The target was 15-hydroxyprostaglandin dehydrogenase [NAD(+)]-like isoform X1 from Centruroides sculpturatus, possibly a single domain of it, and the binder was a 70-residue minibinder. All structures and binding effects here were computed, not measured.

Target sequence: MGKNNGGNGGAVVNVASMAALRPFTLPIYSATKAGVVMFTRCHGQLNYEKSGVKFTCVCPSAINTEMLKNVLTSGGEKMREFVKRNPAIEPSEVAEAIIQLIEEGKPGAVMTVIKGEKNEYVKFTDKMYIK

Starting design: SEAAKKRRKEMKKAIIEALIEAAKSKKKVEVLPLRFPDQDIYIFIFNPNFESSSSSFSERLKAYREIFNN

The predicted pose of the binder on its target:
């Protein structure tokens, strides 16, 4: 599929967060991640035809890494209960979603990765602000 | 094909390693380039420890401009 850019093909996958799509307890973090999602959507809709570079985005829930382990250690019982209700996903699960976006994702696609759920493309029903 | 399966496996391994390393990093943006004869792929990981407001957007634009000159 070398047809997704103006030369030898190109793809960008941005790693955002489920916090971009659902309100979360760190509003600046959520706003920043929402910016990543919208930036991706804009490039997919407006710039793909000119650049040939496909932009897509993955929105994972918490990933099981050293950062999560530190949060669980220092966060007390409430944080441990939160993680039991919202289980972490493995880096391999996020990597698989990223590869799916590279192989199959349409320009501007946003995919969610939530433990125990099938990876889903977010369906946006809005129209382009300009045509 | 055997070549396509090998390529996919190597990409997955590299992406897993990049996600793990980004979690340890103090850099605001981690970029994993995966360059192939037919395609260049870039994966942008924005460090979750970065909580600044408007400056995080500026950092993202700098990273994209450095790679894509946009």
């Amino acid at each position: 599929m070398g047809k997704n850019n103006g030369g030898n093909g190109g793809a960008v996958v941005n790693v955002a967060s489920m916090a971009a799509l659902r309100p979360f307890t760190l509003p600046i973090y959520s706003a920043t991640k929402a910016g990543v999602v919208m930036f991706t959507r804009c490039h997919g809709q407006l710039n793909y035809e000119k650049s040939g570079v496909k932009f897509t985005c993955v929105c994972p829930s918490a990933i099981n890494t050293e950062m999560l382990k530190n949060v669980l250690t220092s966060g007390g019982e409430k944080m441990r209960e939160f993680v039991k209700r919202n289980p972490a996903i493995e880096p391999s699960e996020v990597a698989e979603a990223i590869i799916q976006l590279i192989e199959e994702g349409k320009p501007g696609a946003v995919m969610t990765v939530i433990k125990g759920e099938k990876n889903e493309y977010v369906k946006f029903t809005d129209k382009m602000y300009i045509k | 094909s055997e070549a396509a399966k090998k390529r996919r496996k190597e990409m997955k391994k590299a992406i897993i390693e990049a996600l793990i390393e980004a979690a340890k990093s103090k850099k605001k943006v981690e970029v994993l380039p995966l360059r192939f004869p037919d395609q260049d792929i870039y994966i942008f990981i924005f460090n979750p420890n970065f909580e600044s407001s408007s400056s995080s957007f500026s950092e993202r634009l700098k990273a994209y401009r450095e790679i894509f000159n946009n």

The binder's first helix lay along the target's helix from Pro91 to Glu103, with binder Arg8 and Lys12 forming salt bridges and Ile15, Ile16 and Leu19 making nonpolar contacts. Its second strand paired with the target's strand through backbone hydrogen bonds from Gly9 to Val15. Its second helix reached target Asn14, Val36 and Phe39. This was the first working design, the best so far, on which variants were built and against which they were compared.

## Variant 1

Computationally, the binder carrying I16F/S52G/L61I bound less favorably than the working design. In the binder's first helix, Ile16 had covered target Pro91, Ser92 and Ala95; phenylalanine missed Ala95, perhaps because its flat ring fitted the helix surface less well. Binder Gly52 stayed peripheral, while Ile61 moved onto target Phe39.

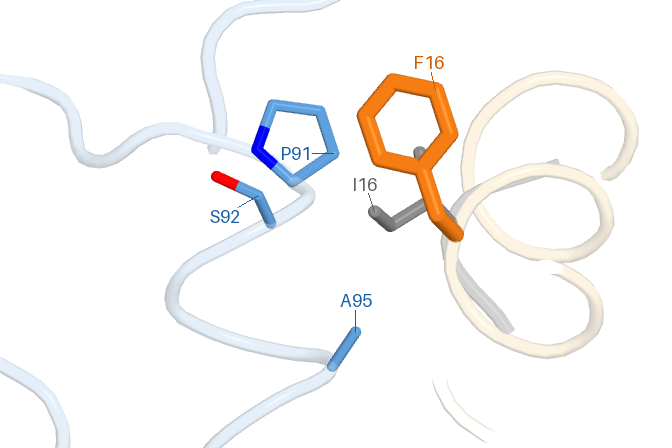
I16F beside target Pro91, Ser92 and Ala95, with the old side chain gray, the new one orange and target residues blue. Throughout, dashed lines are the polar contacts of just the one model drawn; the discussion ignores those that don't recur across predictions.

## Variant 2

On this prediction, Y42V/I43L/P48W weakened binding. On the binder's strand, Val42 kept the backbone pairing and Leu43 still met target Ile98. In the following loop, Trp48 added target Phe24, Tyr29 and Val71 to proline's contact with Met67. The contacts did not explain the loss.

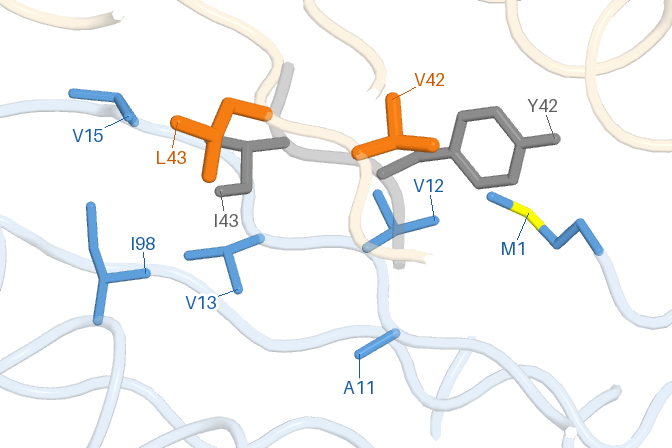
Y42V and I43L with target Met1, Ala11, Val13 and Ile98.

## Variant 3

Given R8Q/Y42E/E51N, the binder was expected to bind much worse. Binder Arg8 had formed salt bridges with target Glu96 and Glu103, whereas neutral glutamine offered a hydrogen bond to Glu103. Losing the charge pairing was a plausible cause, though it was not tested alone. Binder Glu42 preserved the strand pairing, and Asn51 had no lasting contact.

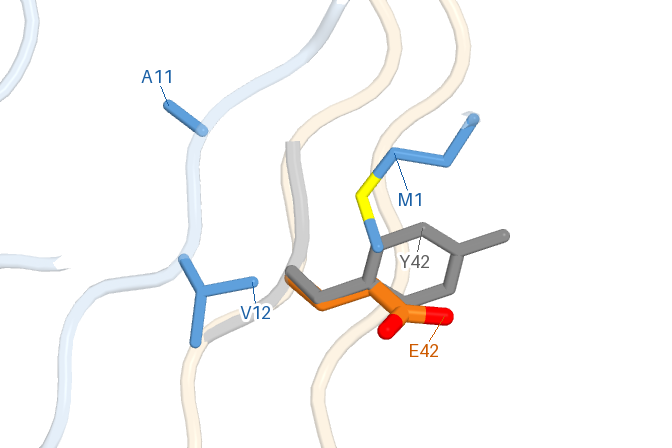
Y42E near target Met1, Ala11 and Val12.

## Variant 4

In the model, L19F/D38Q/P48F bound less well than the working design. Binder Phe19 gave up leucine's contact with target Pro91 and reached Val15, Ile63 and Ile98. The binder shifted, and its Ile16 and Ile20 lost target Ala95 and Pro91, respectively, suggesting that the ring displaced the helix. Binder Phe48 traded target Met67 for Tyr29 and Thr32, while Gln38 stayed marginal.

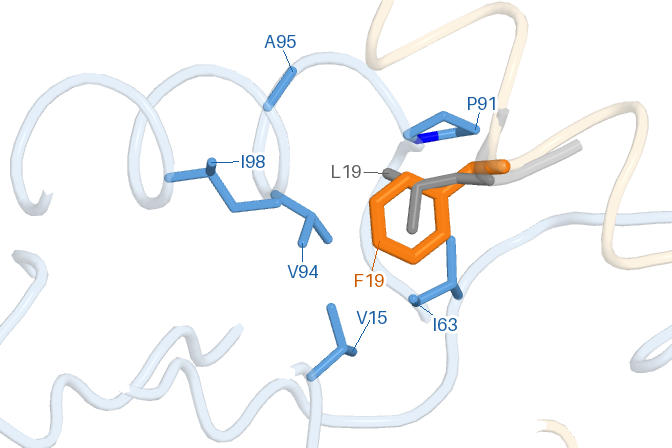
L19F among target Val15, Ile63, Pro91, Val94 and Ile98.

## Variant 5

K12F/D38L/F44L made predicted binding much weaker. Binder Lys12 had rested on target Ser92 and Ile99 and paired with Glu96; phenylalanine kept none of this. On the strand, binder Leu44 lost target Val12, Asn14 and the backbone bond to Val15, meeting Ile98 instead. Binder Leu38 made no stable contact. The binder also shifted, so the penalty probably reflected disruption of both helix and strand.

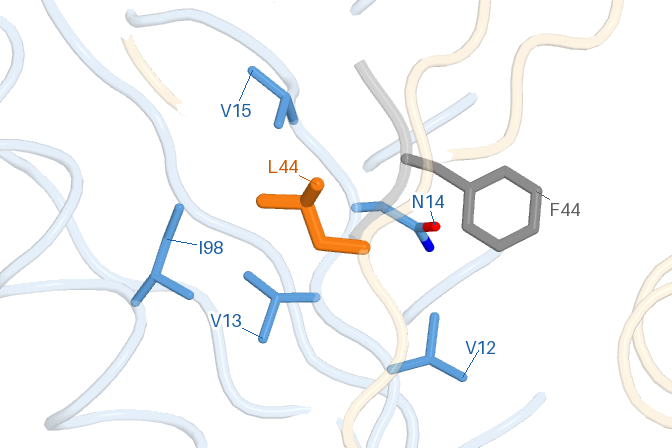
F44L with target Val12 through Val15 and Ile98.

## Variant 6

With Y42Q/F44Y, the binder was expected to bind about as before. Both strand positions kept their backbone hydrogen bonds, which do not require a particular side chain, and binder Tyr44 covered target Val12 and Asn14 as phenylalanine had. The binder's second helix lost contacts at Arg60 and Tyr64 without evident net cost. The working design was kept.

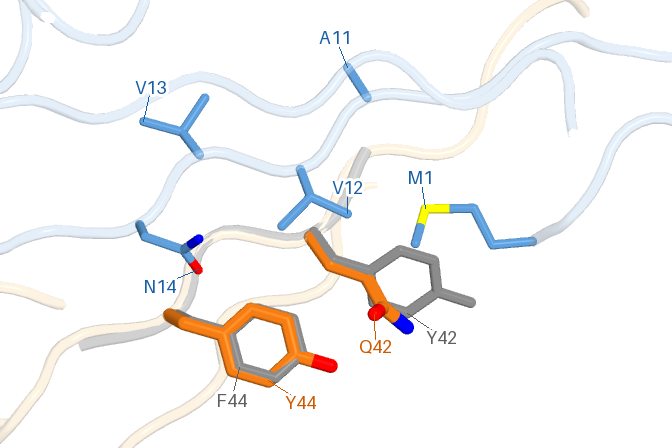
F44Y and Y42Q along target Met1 and Ala11 through Asn14.

## Variant 7

Computationally, K12E/I41V bound unfavorably compared with the working design. Binder Glu12 put a negative charge beside target Glu96, where lysine had made a salt bridge. Val41 on the binder's strand kept target Ile102 and added Ala11, so charge repulsion seemed the likelier cause.

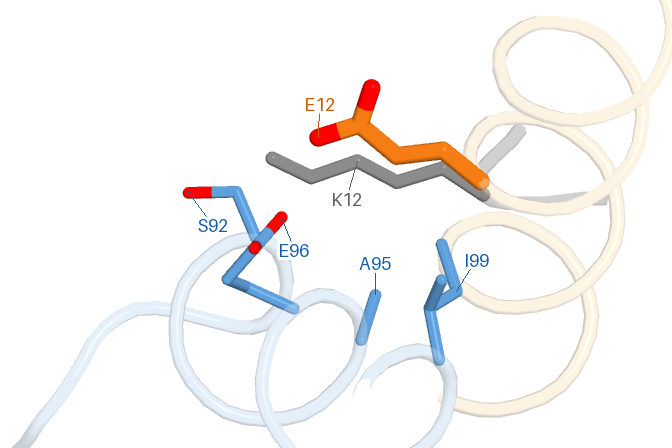
K12E facing target Ser92, Glu96 and Ile99.

## Variant 8

The prediction for I16M/Q39T/Y64Q was weaker binding. Like phenylalanine before it, methionine at binder position 16 missed target Ala95, and binder Leu19 also lost target Pro91. Binder Thr39 only grazed the target, and Gln64 retained tyrosine's hydrogen bond to target Asn14 and its contact with Phe39. A poorer fit of the first helix may have been responsible.

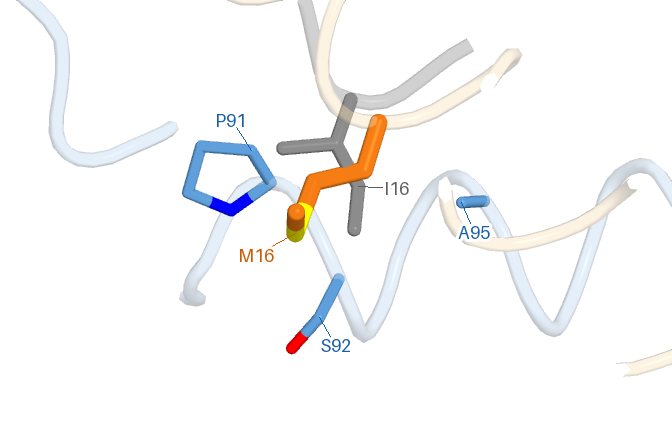
I16M beside target Pro91, Ser92 and Ala95.

## Variant 9

Given P37R/R60F/Y64H, the binder was expected to bind better. In its second helix, Arg60 had met only target Val36, whereas phenylalanine also lay against Asn14 and Phe39. Binder His64 kept the hydrogen bond to target Asn14 and the contact with Phe39, and added Phe55. Arg37, in a binder loop, just brushed target Glu103. Rings probably suited this largely nonpolar patch, though no swap could be credited alone. All three were carried into the new working design.

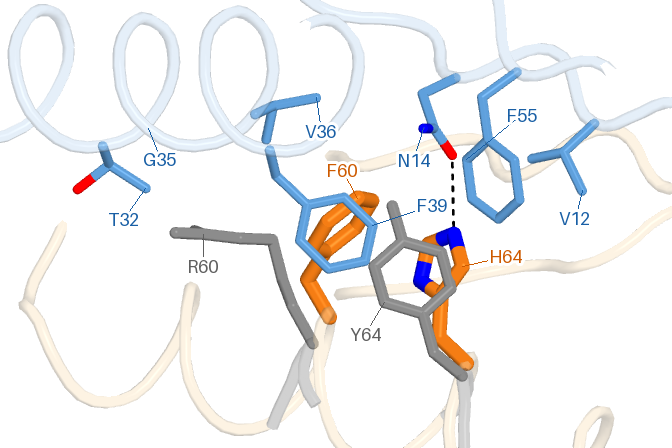
Y64H and R60F against target Asn14, Val36, Phe39 and Phe55.

## Variant 10

In the model, I43V/H64Q bound comparably to the new working design, which was retained. Binder Val43 still met target Ile98. Gln64 kept the hydrogen bond to target Asn14 but lost Phe55, which binder Phe68 picked up. A ring at position 64 therefore appeared dispensable here.

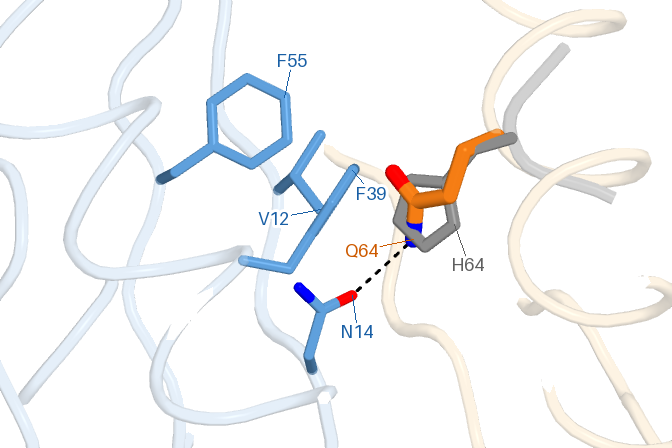
H64Q near target Asn14, Phe39 and Phe55.

## Variant 11

I20F/Y42W/F50K left predicted binding about the same and was not adopted. Binder Phe20 added target Thr65 to its Pro91 contact, and Trp42 traded target Met1 for Val12 with the strand pairing intact. In the binder's loop, Lys50 largely abandoned phenylalanine's contacts with target Leu26, Tyr29 and Val71. Gains and losses may have cancelled.

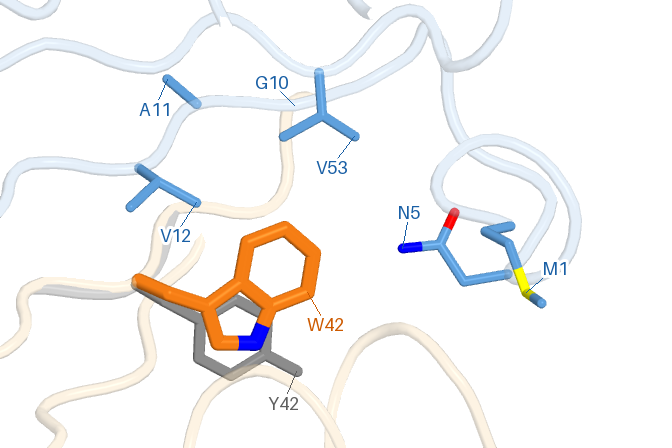
Y42W near target Met1, Ala11 and Val12.

## Variant 12

With I15M/I16T/S52V, the binder was expected to bind worse. Both first-helix isoleucines had touched target Ala95, and neither replacement did. Binder Leu19 moved onto Ala95 but lost target Pro91. Val52 in the binder's loop gained target Ile28 and Tyr29, apparently too little to offset the altered helix packing.

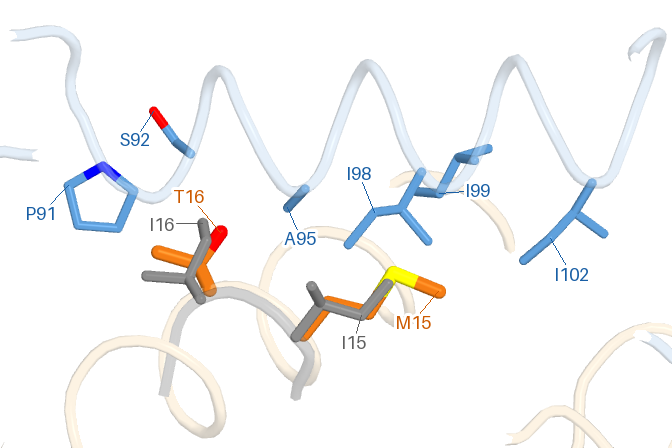
I15M and I16T along target Pro91, Ser92, Ala95, Ile98 and Ile99.

## Variant 13

Computationally, Y42R/F44M/S52A bound much like the working design, which stayed in place. Binder Arg42 kept tyrosine's contacts, and Ala52 scarcely reached the target. Met44 lost target Val12 but, unlike the earlier leucine, held Asn14 and the backbone bonds to Val13 and Val15. Intact pairing seemed to matter more than a ring there.

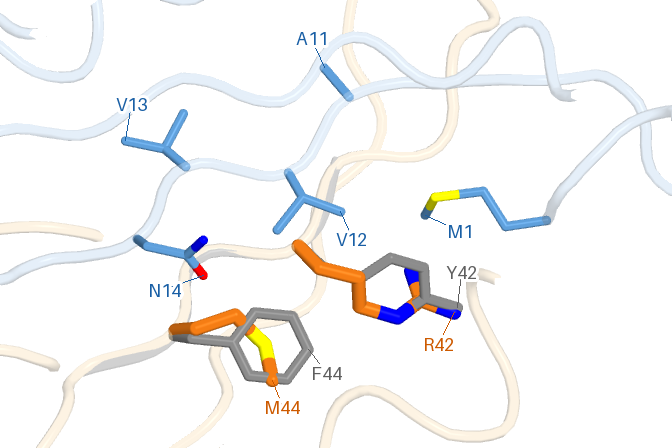
F44M and Y42R along target Met1 and Ala11 through Asn14.

## Variant 14

On this prediction, R37L/S52D made no real difference, and neither swap was kept. Binder Leu37 lost arginine's faint contact with target Glu103, and loop position 52 stayed off the target. This suggested that the gain in variant 9 came mainly from the second helix.

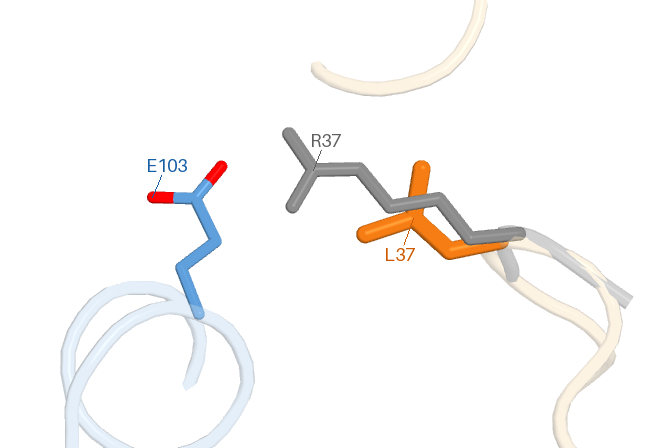
R37L near target Glu103.

## Variant 15

Given I16N/L19W/D40P, the binder was expected to bind far worse. Binder Asn16 hydrogen-bonded to the backbone of target Ser92 but gave up Pro91 and Ala95, a seemingly poor trade. Bulky Trp19 added target Val15 and Ile63, as phenylalanine had. On the binder's strand, Pro40 kept a backbone bond to target Ala11 but exchanged Met1 for Gly10. Any of the three could have contributed.

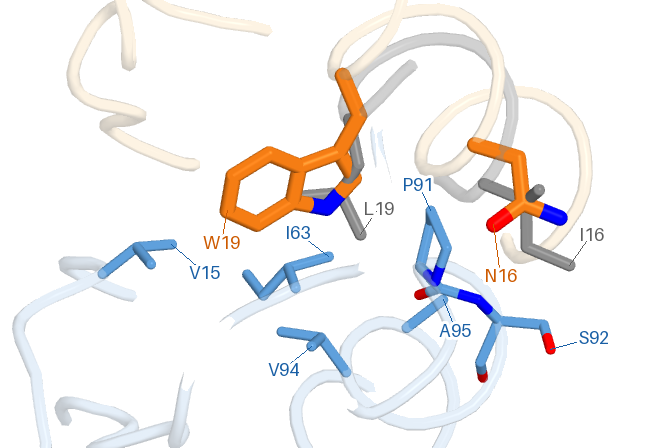
L19W and I16N with target Val15, Ile63, Pro91, Ser92 and Ala95.

## Variant 16

In the model, I41L/I43L bound less favorably than the working design. Binder Leu41 still met target Ala11 and Ile102, and Leu43 added Val13 to Ile98, so lost contacts were not the explanation. Isoleucine and valine branch next to the backbone and favor strands more than leucine does. That would fit both setbacks involving Leu43 and the tolerance of Val43.

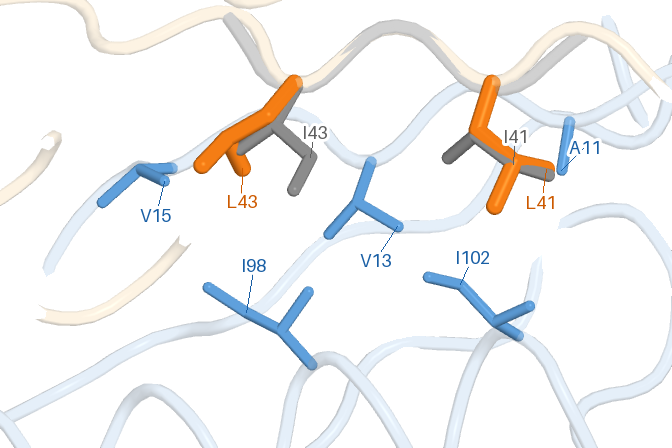
I43L and I41L against target Ala11, Val13, Ile98 and Ile102.

## Variant 17

F46P/N49D strengthened predicted binding. On the binder's strand, Phe46 had lain against target Thr32, Lys33 and Val36, with a backbone hydrogen bond to Lys33. Proline gave these up and settled on target Val15, as did binder Ile45. Farther along, binder Asp49, Phe50 and Ser53 gained target Met67, Phe24 and Tyr29, respectively. Proline's restricted backbone may have seated the loop better, although the swaps were not separated. Both entered the working design.

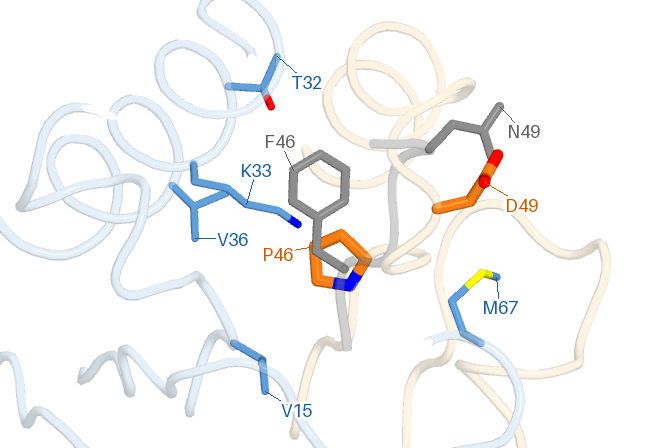
F46P and N49D with target Val15, Thr32, Lys33, Val36 and Met67.

## Variant 18

With F36L/F57V, the binder was expected to bind much worse. In its second helix, Phe57 had spanned target Thr32, Gly35 and Val36; valine reached only Thr32. Glycine leaves room on a helix surface that a large ring can fill, so the smaller side chain probably left a gap. Binder Leu36, on the first strand, remained marginal near target Ile102.

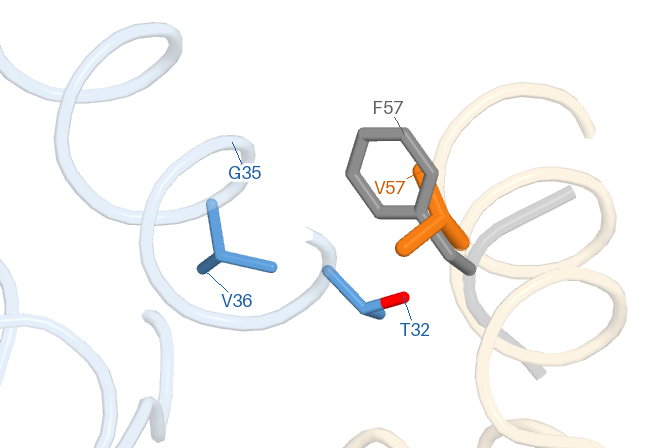
F57V over target Thr32, Gly35 and Val36.

## Variant 19

Computationally, I20V/P46E/L61Q bound far less favorably than the working design. Binder Glu46 left target Val15 and returned to Lys33 and Val36, while binder Asp49 and Ser53 lost the contacts gained in variant 17. This supported a role for proline in positioning the loop. However, polar Gln61 also lost leucine's contact with target Phe39, so the cause may have been shared. Binder Val20 still touched target Pro91.

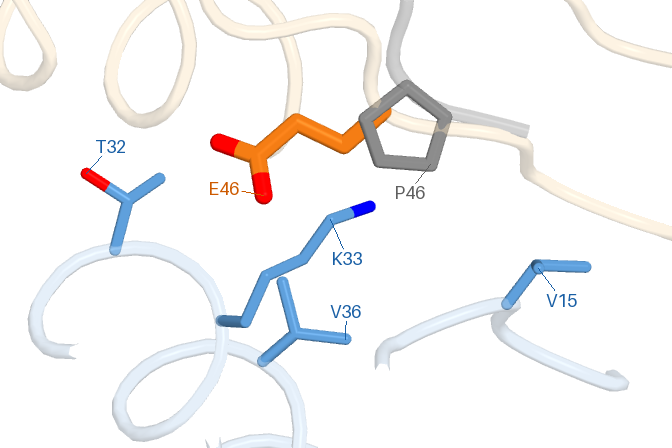
P46E near target Val15, Lys33 and Val36.

## Final design and the target's preferences

The best design was variant 17, carrying P37R/F46P/N49D/R60F/Y64H relative to the start. It was predicted to bind far better than the starting design, with a confidently modelled interface.

Final design: SEAAKKRRKEMKKAIIEALIEAAKSKKKVEVLPLRFRDQDIYIFIPNPDFESSSSSFSEFLKAHREIFNN

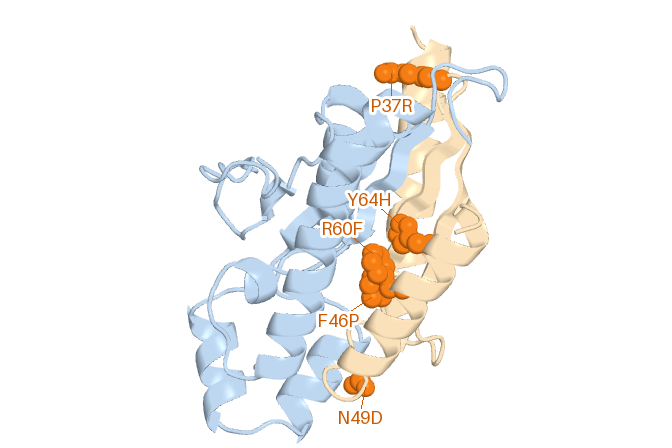
The final complex, with the target pale blue, the binder pale orange and side chains changed from the start shown as orange spheres.

The predictions favored positive charges at binder positions 8 and 12, facing target Glu96 and Glu103, and branched nonpolar side chains at 15, 16 and 19 against the target helix from Pro91 to Ile99. Along the binder's strand, they favored unbroken pairing with target Ala11 through Val15, with isoleucine at 41 and isoleucine or valine at 43. Position 42 tolerated glutamine, tryptophan or arginine, and 44 tolerated tyrosine or methionine. Proline at 46, together with Asp49, was preferred leading into the loop.

In the binder's second helix, the predictions favored phenylalanine at 57 and 60 and leucine at 61 over target Thr32 to Phe39, with a hydrogen-bonding side chain at 64 for target Asn14. The changes to avoid, all seen in combination with others, were removing the positive charges, replacing Ile16, putting aromatics at 19 or leucine at 43 or 44, shrinking Phe57 and making position 61 polar. Extra contacts from bulkier side chains did not by themselves signal stronger predicted binding.